The target was large ribosomal subunit protein uL18.

Target sequence: MARKGREQMRKIRHKRVRKGVAGTAERPRLCVYRSLRHIIVQAIDDDAGVTLAYASSLEEDVNGGGAVIGAKEIGKRIAERLKEKGITQVVFDRGGYRYAGRVAALANSAREGGLQF

Starting minibinder sequence: QEDAAEYMYRNFAAQSRFFLENGPEVSPEKLAEMRALKARMMAEFKRVREEGGDMDKMMEIMVQFLRLQQQ

All structures and binding outcomes described here were predicted by computation, and none was measured in an experiment.

## Candidate 1

The F19V, L66E, Q69D variant seemed, by prediction, to bind less strongly than the starting design, which remained the template. On binder helix 3, E66 kept leucine's contacts with the target's T51 and Y54 and added hydrogen bonds to Q42 and T51. Partly burying a charge may have cost more than those bonds repaid. The other swaps reduced contacts that were already faint.

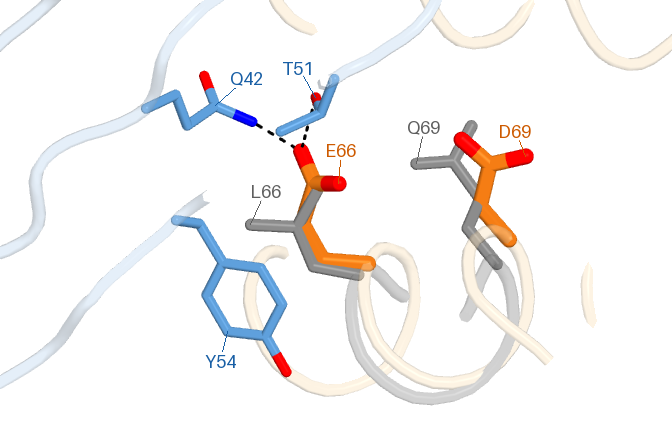
L66E and Q69D near target Q42, T51 and Y54, with old side chains in gray, new ones in orange and target residues in blue. Dashes in these pictures mark polar contacts in a single prediction; only those that persist from model to model count as bonds in the text.

## Candidate 2

Given Y7Q, L66Q and Q69Y, the variant was expected to fall far short of the template in binding. On binder helix 1, Y7 had lain against the target's C31, Y33, D93 and G95. Glutamine kept the hydrogen bond to D93 but packed only against C31, suggesting that the broad ring mattered. Q66 retained leucine's partners, and Y69 reached target V50.

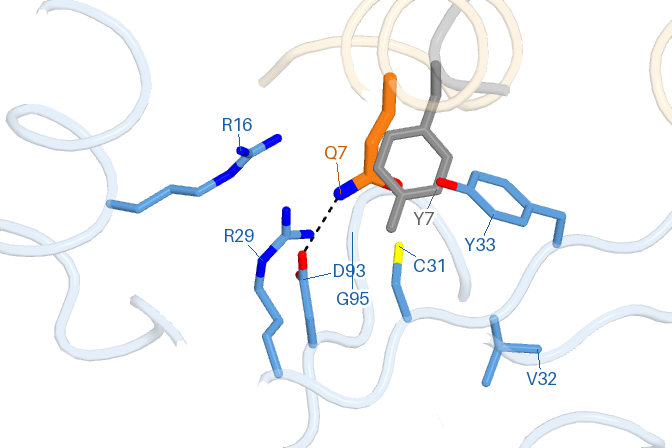
Y7Q among target residues including C31, Y33, D93 and G95.

## Candidate 3

With E60D, L66I and Q70R, the binder was predicted to bind more weakly than the template. The shorter D60 no longer reached the target's L58, while I66 kept leucine's partners. R70 gained hydrogen bonds to the target backbone at T51 and L52, but brought a positive charge near the target's K85, a possible source of repulsion.

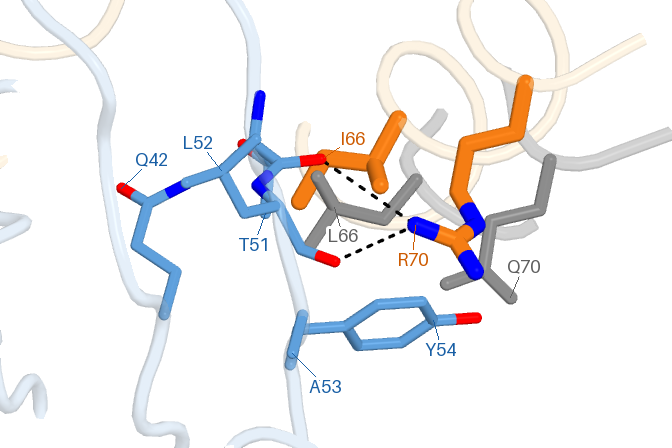
Q70R and L66I beside target Q42, T51, L52, A53 and Y54.

## Candidate 4

Modelled binding by the A4G, L66R variant trailed far behind that of the template. Glycine gave up most of alanine's contact with the target's Y97, and it also tends to loosen helices. R66 still met target T51 and Y54, but the binder's V63 and Q70 lost their packing against I40 and Y54, respectively.

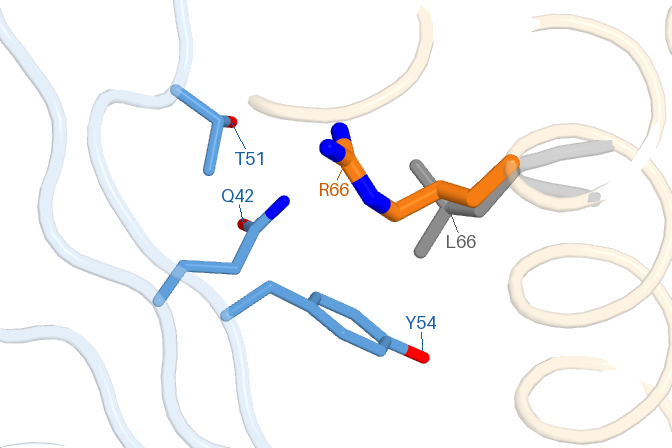
L66R near target Q42, T51 and Y54, with the old binder laid onto the new pose.

## Candidate 5

With N11L and Q15V in the binder, the complex was predicted to be far less stable. In the template, N11 hydrogen-bonded to the target's R29 and Y33, and Q15 to its Q42 and T51. Leucine and valine side chains cannot form such bonds. The variant could not be placed reliably on the target, so its contacts were unknown.

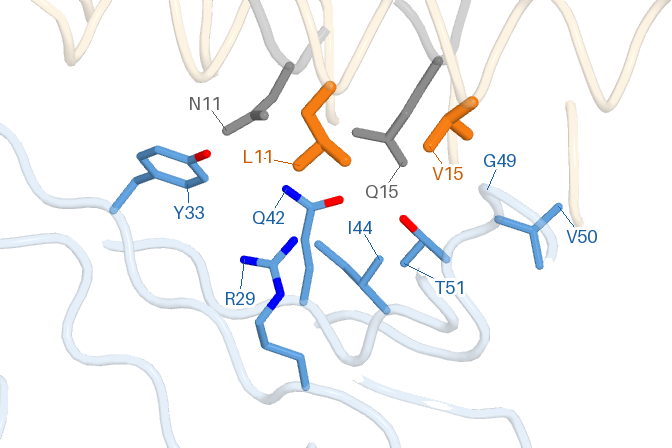
N11L and Q15V with target residues including R29, Y33, Q42 and T51.

## Candidate 6

The F19Q, M55S variant seemed to bind about as strongly as the template in the prediction, and was not kept. Binder F19 had only grazed the target's G49 and V50, and the loop residue M55 had brushed R34, S35 and Y97. Their polar replacements stayed just as peripheral, so there was probably little to lose.

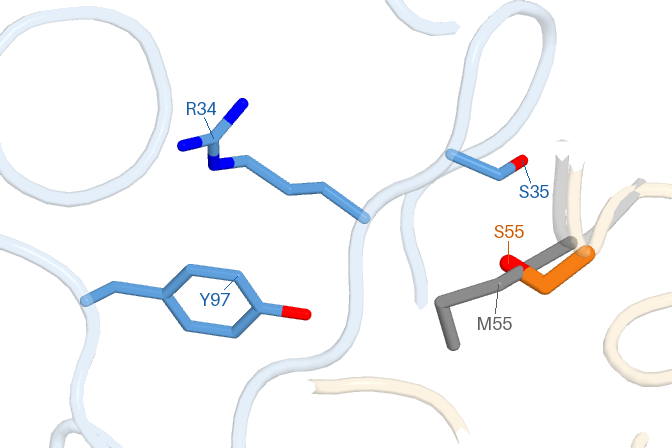
M55S beside target R34, S35 and Y97.

## Candidate 7

Given Q15H and D56A, the variant was expected to fall short of the template in binding. Histidine did not reproduce the hydrogen bonds to the target's Q42 and T51. On binder helix 3, D56 had gripped a target loop through a salt bridge to R37 and hydrogen bonds to S35 and the R37 backbone. Alanine held none of these, so either swap could account for the decline.

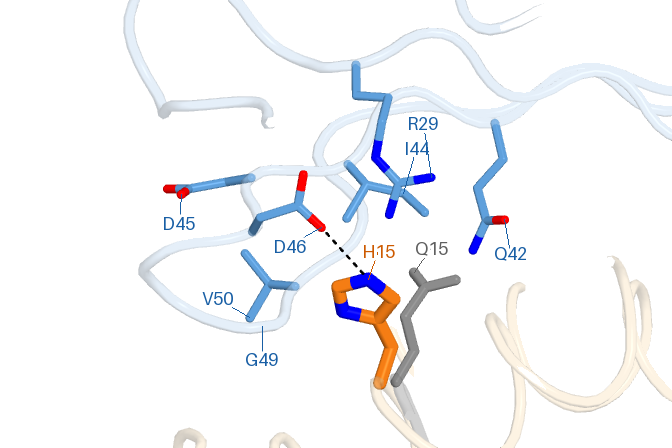
Q15H near target residues including Q42, I44, G49 and V50.

## Candidate 8

The binder carrying Y7I, D56A and E60Q was computed to bind far more weakly than the template. Lacking both ring and hydroxyl, I7 touched only the target's G95 and lost the hydrogen bond to D93. A56 again let go of the target loop, and Q60 drew back from target L58. Both ends of this polar and aromatic contact network thus thinned together.

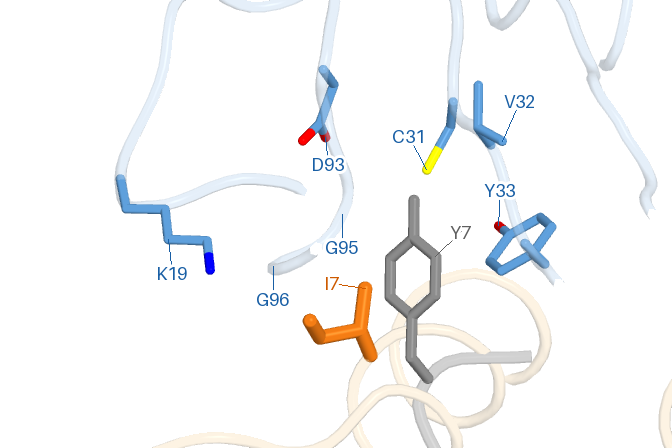
Y7I among target residues including C31, Y33, D93 and G95.

## Candidate 9

Predicted binding by the A4M, M59A variant surpassed that of the template, making it the new template. The longer M4 kept contact with the target's Y97 and reached Y33; methionine's flexible chain fits well against aromatic rings. A59 retained only target H38 from a broad patch that included Y33 and I40, while binder Y7 gained packing against Y97 and binder E60 against H38. Removing bulk may have let the helices settle, though neither swap was tried alone.

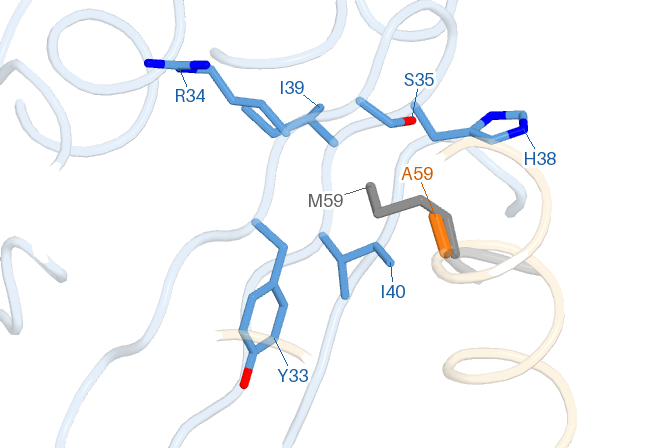
M59A facing target Y33, R34, S35, H38, I39 and I40.

## Candidate 10

Once the binder acquired M4Q, D56W and R67W, the modelled complex was far less stable. Q4 hydrogen-bonded to the target's Y97 but lost Y33. W56 rested against target H38 and L58, surrendering the salt bridge and the hydrogen bonds to the loop. Position 67 remained marginal, and the binder shifted. Added bulk apparently could not replace aspartate's polar grip.

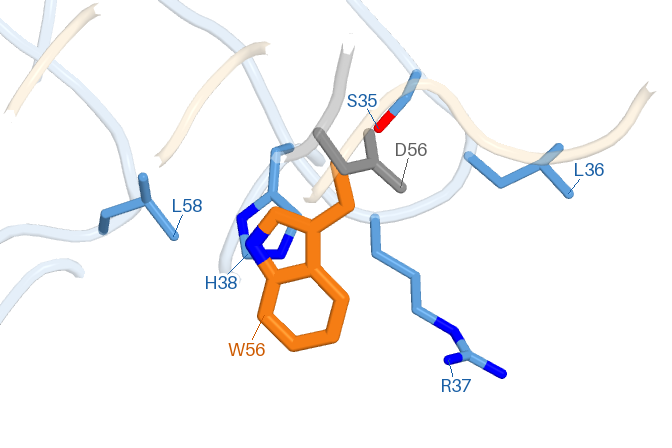
D56W beside target S35, L36, R37, H38 and L58.

## Candidate 11

The Y7I, D56H variant seemed, by prediction, to bind far less strongly than the template. I7 kept just a faint touch on the target's G95. H56 lay against target R37 without aspartate's salt bridge or hydrogen bonds, and binder E60 lost its hold on H38. As in candidate 8, changing both positions removed packing and polar contacts at once.

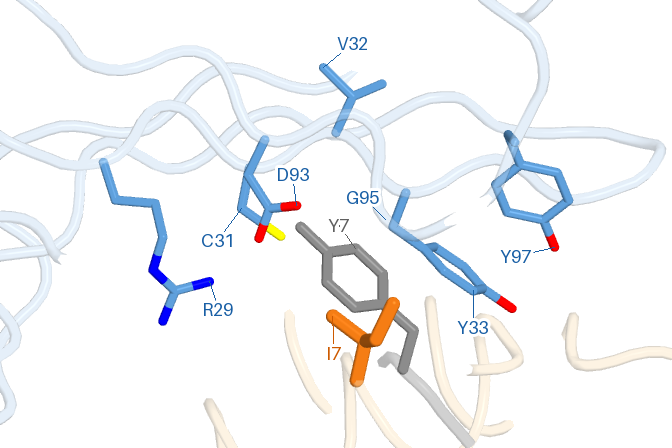
Y7I among target residues including C31, Y33, D93, G95 and Y97.

## Candidate 12

Given M4W, N11W and Q15V, the variant was expected to fall well short of the template in binding. W4 met the target's Y97 but not Y33. W11 leaned on target Y33 and Q42 without asparagine's hydrogen bonds, and V15 lost those of glutamine. The binder shifted, perhaps because the bulky rings did not fit the original arrangement.

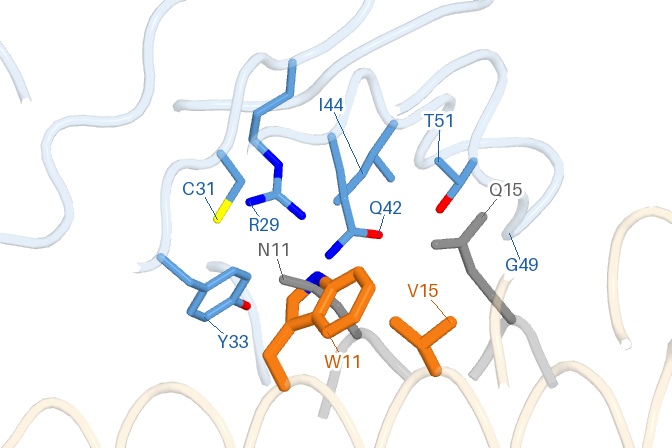
N11W and Q15V near target residues including R29, Y33, Q42 and T51.

## Candidate 13

With D3N, Q15E and K57E, the binder was predicted to bind more strongly than the template, and replaced it. E15 preserved the hydrogen bonds to the target's Q42 and T51, added one to the T51 backbone, and packed against V50 and T51 instead of I44. Glutamate has glutamine's reach, and its charge may suit this arginine-rich target. Neither N3 nor E57 made lasting contact, which pointed toward E15 without isolating it.

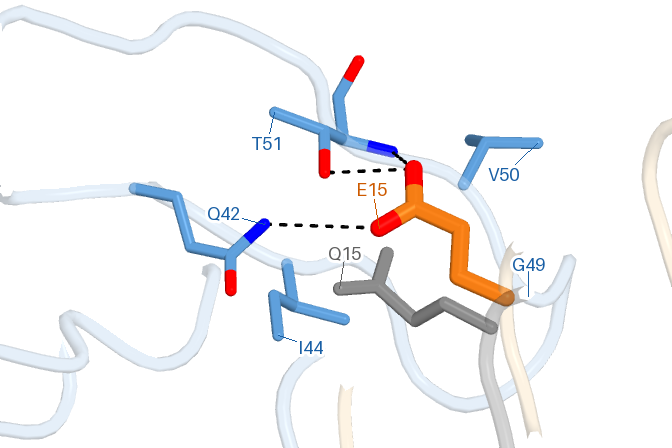
Q15E beside target Q42, I44, G49, V50 and T51.

## Candidate 14

Computed binding by the Q1T, M4H, N11D variant lagged far behind that of the template. D11 formed salt bridges with the target's R16 and R29 but also approached its negatively charged D46. H4 left target Y33 and R34 to hydrogen-bond with the G95 backbone, while T1 stayed clear. The binder shifted, and its Y7 lost the bond to D93 and packing against C31 and Y33, possibly outweighing the new salt bridges.

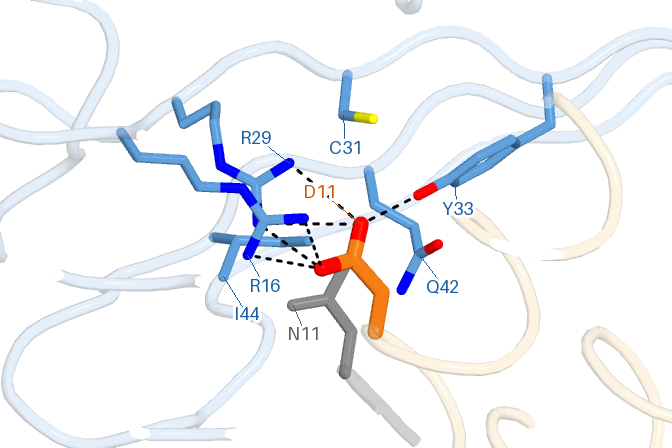
N11D among target residues including R16, R29, Y33 and I44.

## Candidate 15

With E2D and L66R in the binder, the complex was predicted to be far less stable. Position 2 made no lasting contact before or after. R66 kept the target's T51 and Y54 as partners, but binder E15 lost packing against T51 and binder Q70 lost its bond to that residue's backbone. As in candidate 4, the long, charged arginine may have unsettled its neighbours.

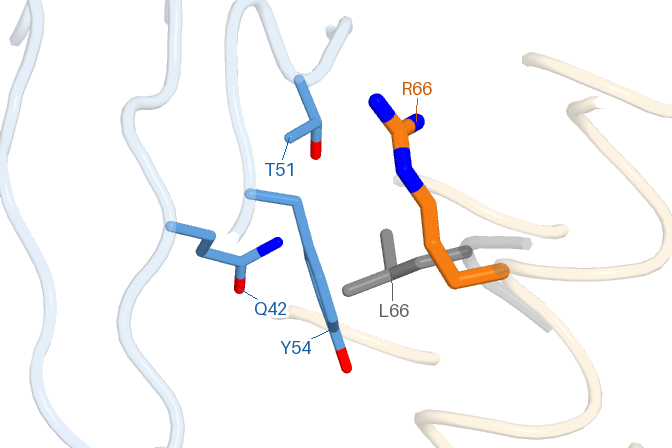
L66R beside target Q42, T51 and Y54.

## Candidate 16

The E2D, M8A variant seemed to bind far less strongly than the template in the prediction. D2 stayed off the target, and A8 still touched the target's Y33, as methionine had. Yet the binder shifted: its Y7 lost target C31, and its E15 traded the bond to Q42 for a salt bridge with R29. Methionine's bulk may have steadied helix 1, but the swapped residues' contacts did not explain the drop.

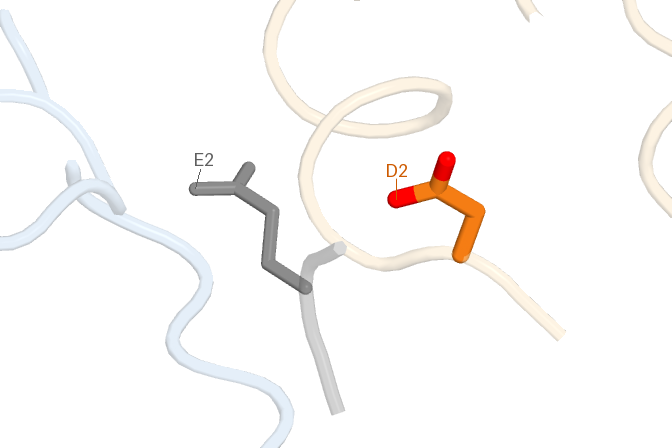
E2D, with the old binder laid onto the new pose and no target residue close enough to be drawn.

## Candidate 17

Given N3L, N11Y and V63K, the variant was expected to fall far below the template in binding. The binder docked differently, with Y11 against the target's T51 and Y54, away from asparagine's partners R29 and Y33. K63 replaced valine's hydrophobic packing against target I40 and L58 with a hydrogen bond to the L58 backbone, and L3 made no lasting contact. Either Y11 or K63 could have disfavored the original fit.

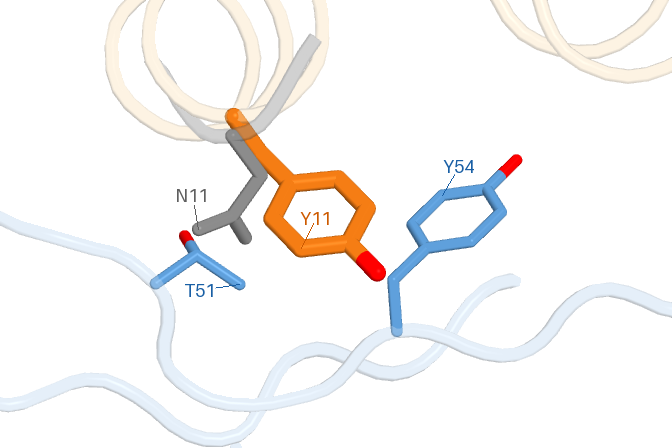
N11Y near target T51 and Y54, with the old binder laid onto the new pose.

## Candidate 18

The binder carrying E2Y and Q70I was computed to bind more weakly than the template. Y2 made new contacts with the target's G96, Y97 and R98. I70 still lay against target Y54 but could not form glutamine's hydrogen bond to the T51 backbone. That loss, or the removal of a negative charge, may have outweighed the added packing.

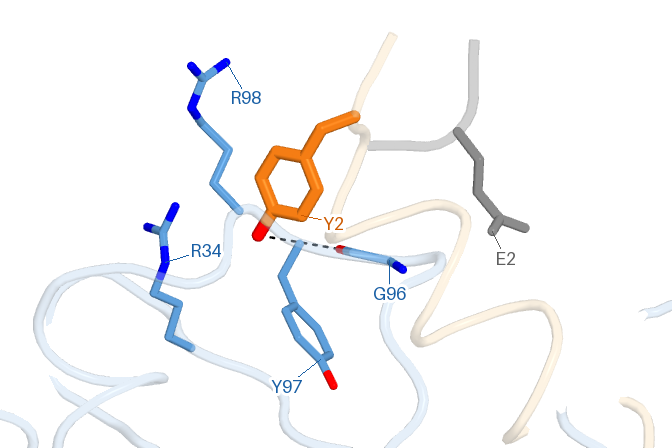
E2Y near target R34, G96, Y97 and R98, with the old binder laid onto the new pose.

## What the target favored

The best design was candidate 13, which carried D3N, A4M, Q15E, K57E and M59A. It had a confidently modelled interface and was predicted to bind more strongly than the starting design.

Final sequence: QENMAEYMYRNFAAESRFFLENGPEVSPEKLAEMRALKARMMAEFKRVREEGGDMDEMAEIMVQFLRLQQQ

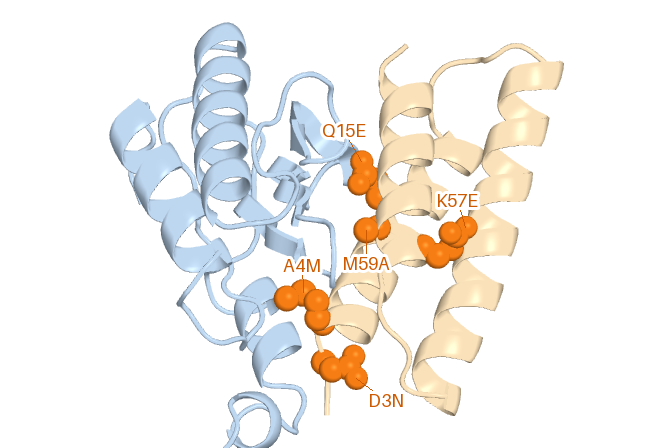
The final complex, with the target in pale blue, the binder in pale orange and side chains that differ from the start as orange spheres.

Every candidate combined swaps, so preferences at single positions remained inferences. On binder helix 1, the predictions favored methionines at 4 and 8 against the target's Y33, and a tyrosine at 7 covering C31 and Y33 while hydrogen-bonding to D93. They also favored a compact, neutral asparagine at 11 for target R29 and Y33, and a glutamate at 15 for Q42 and T51.

On binder helix 3, they favored an aspartate at 56 for the target's S35 to R37 loop, a small residue at 59, and a glutamate at 60 reaching H38 and L58. Valine at 63 suited target I40 and L58, leucine at 66 suited T51 and Y54, and glutamine at 70 bonded to the T51 backbone.

The predictions argued against losing the ring at binder position 7 or the acid at 56, putting bulky or hydrophobic residues at 11, placing valine or histidine at 15, and introducing charge at 63 or 66. New contacts did not bring a predicted gain when they came at the expense of these anchors.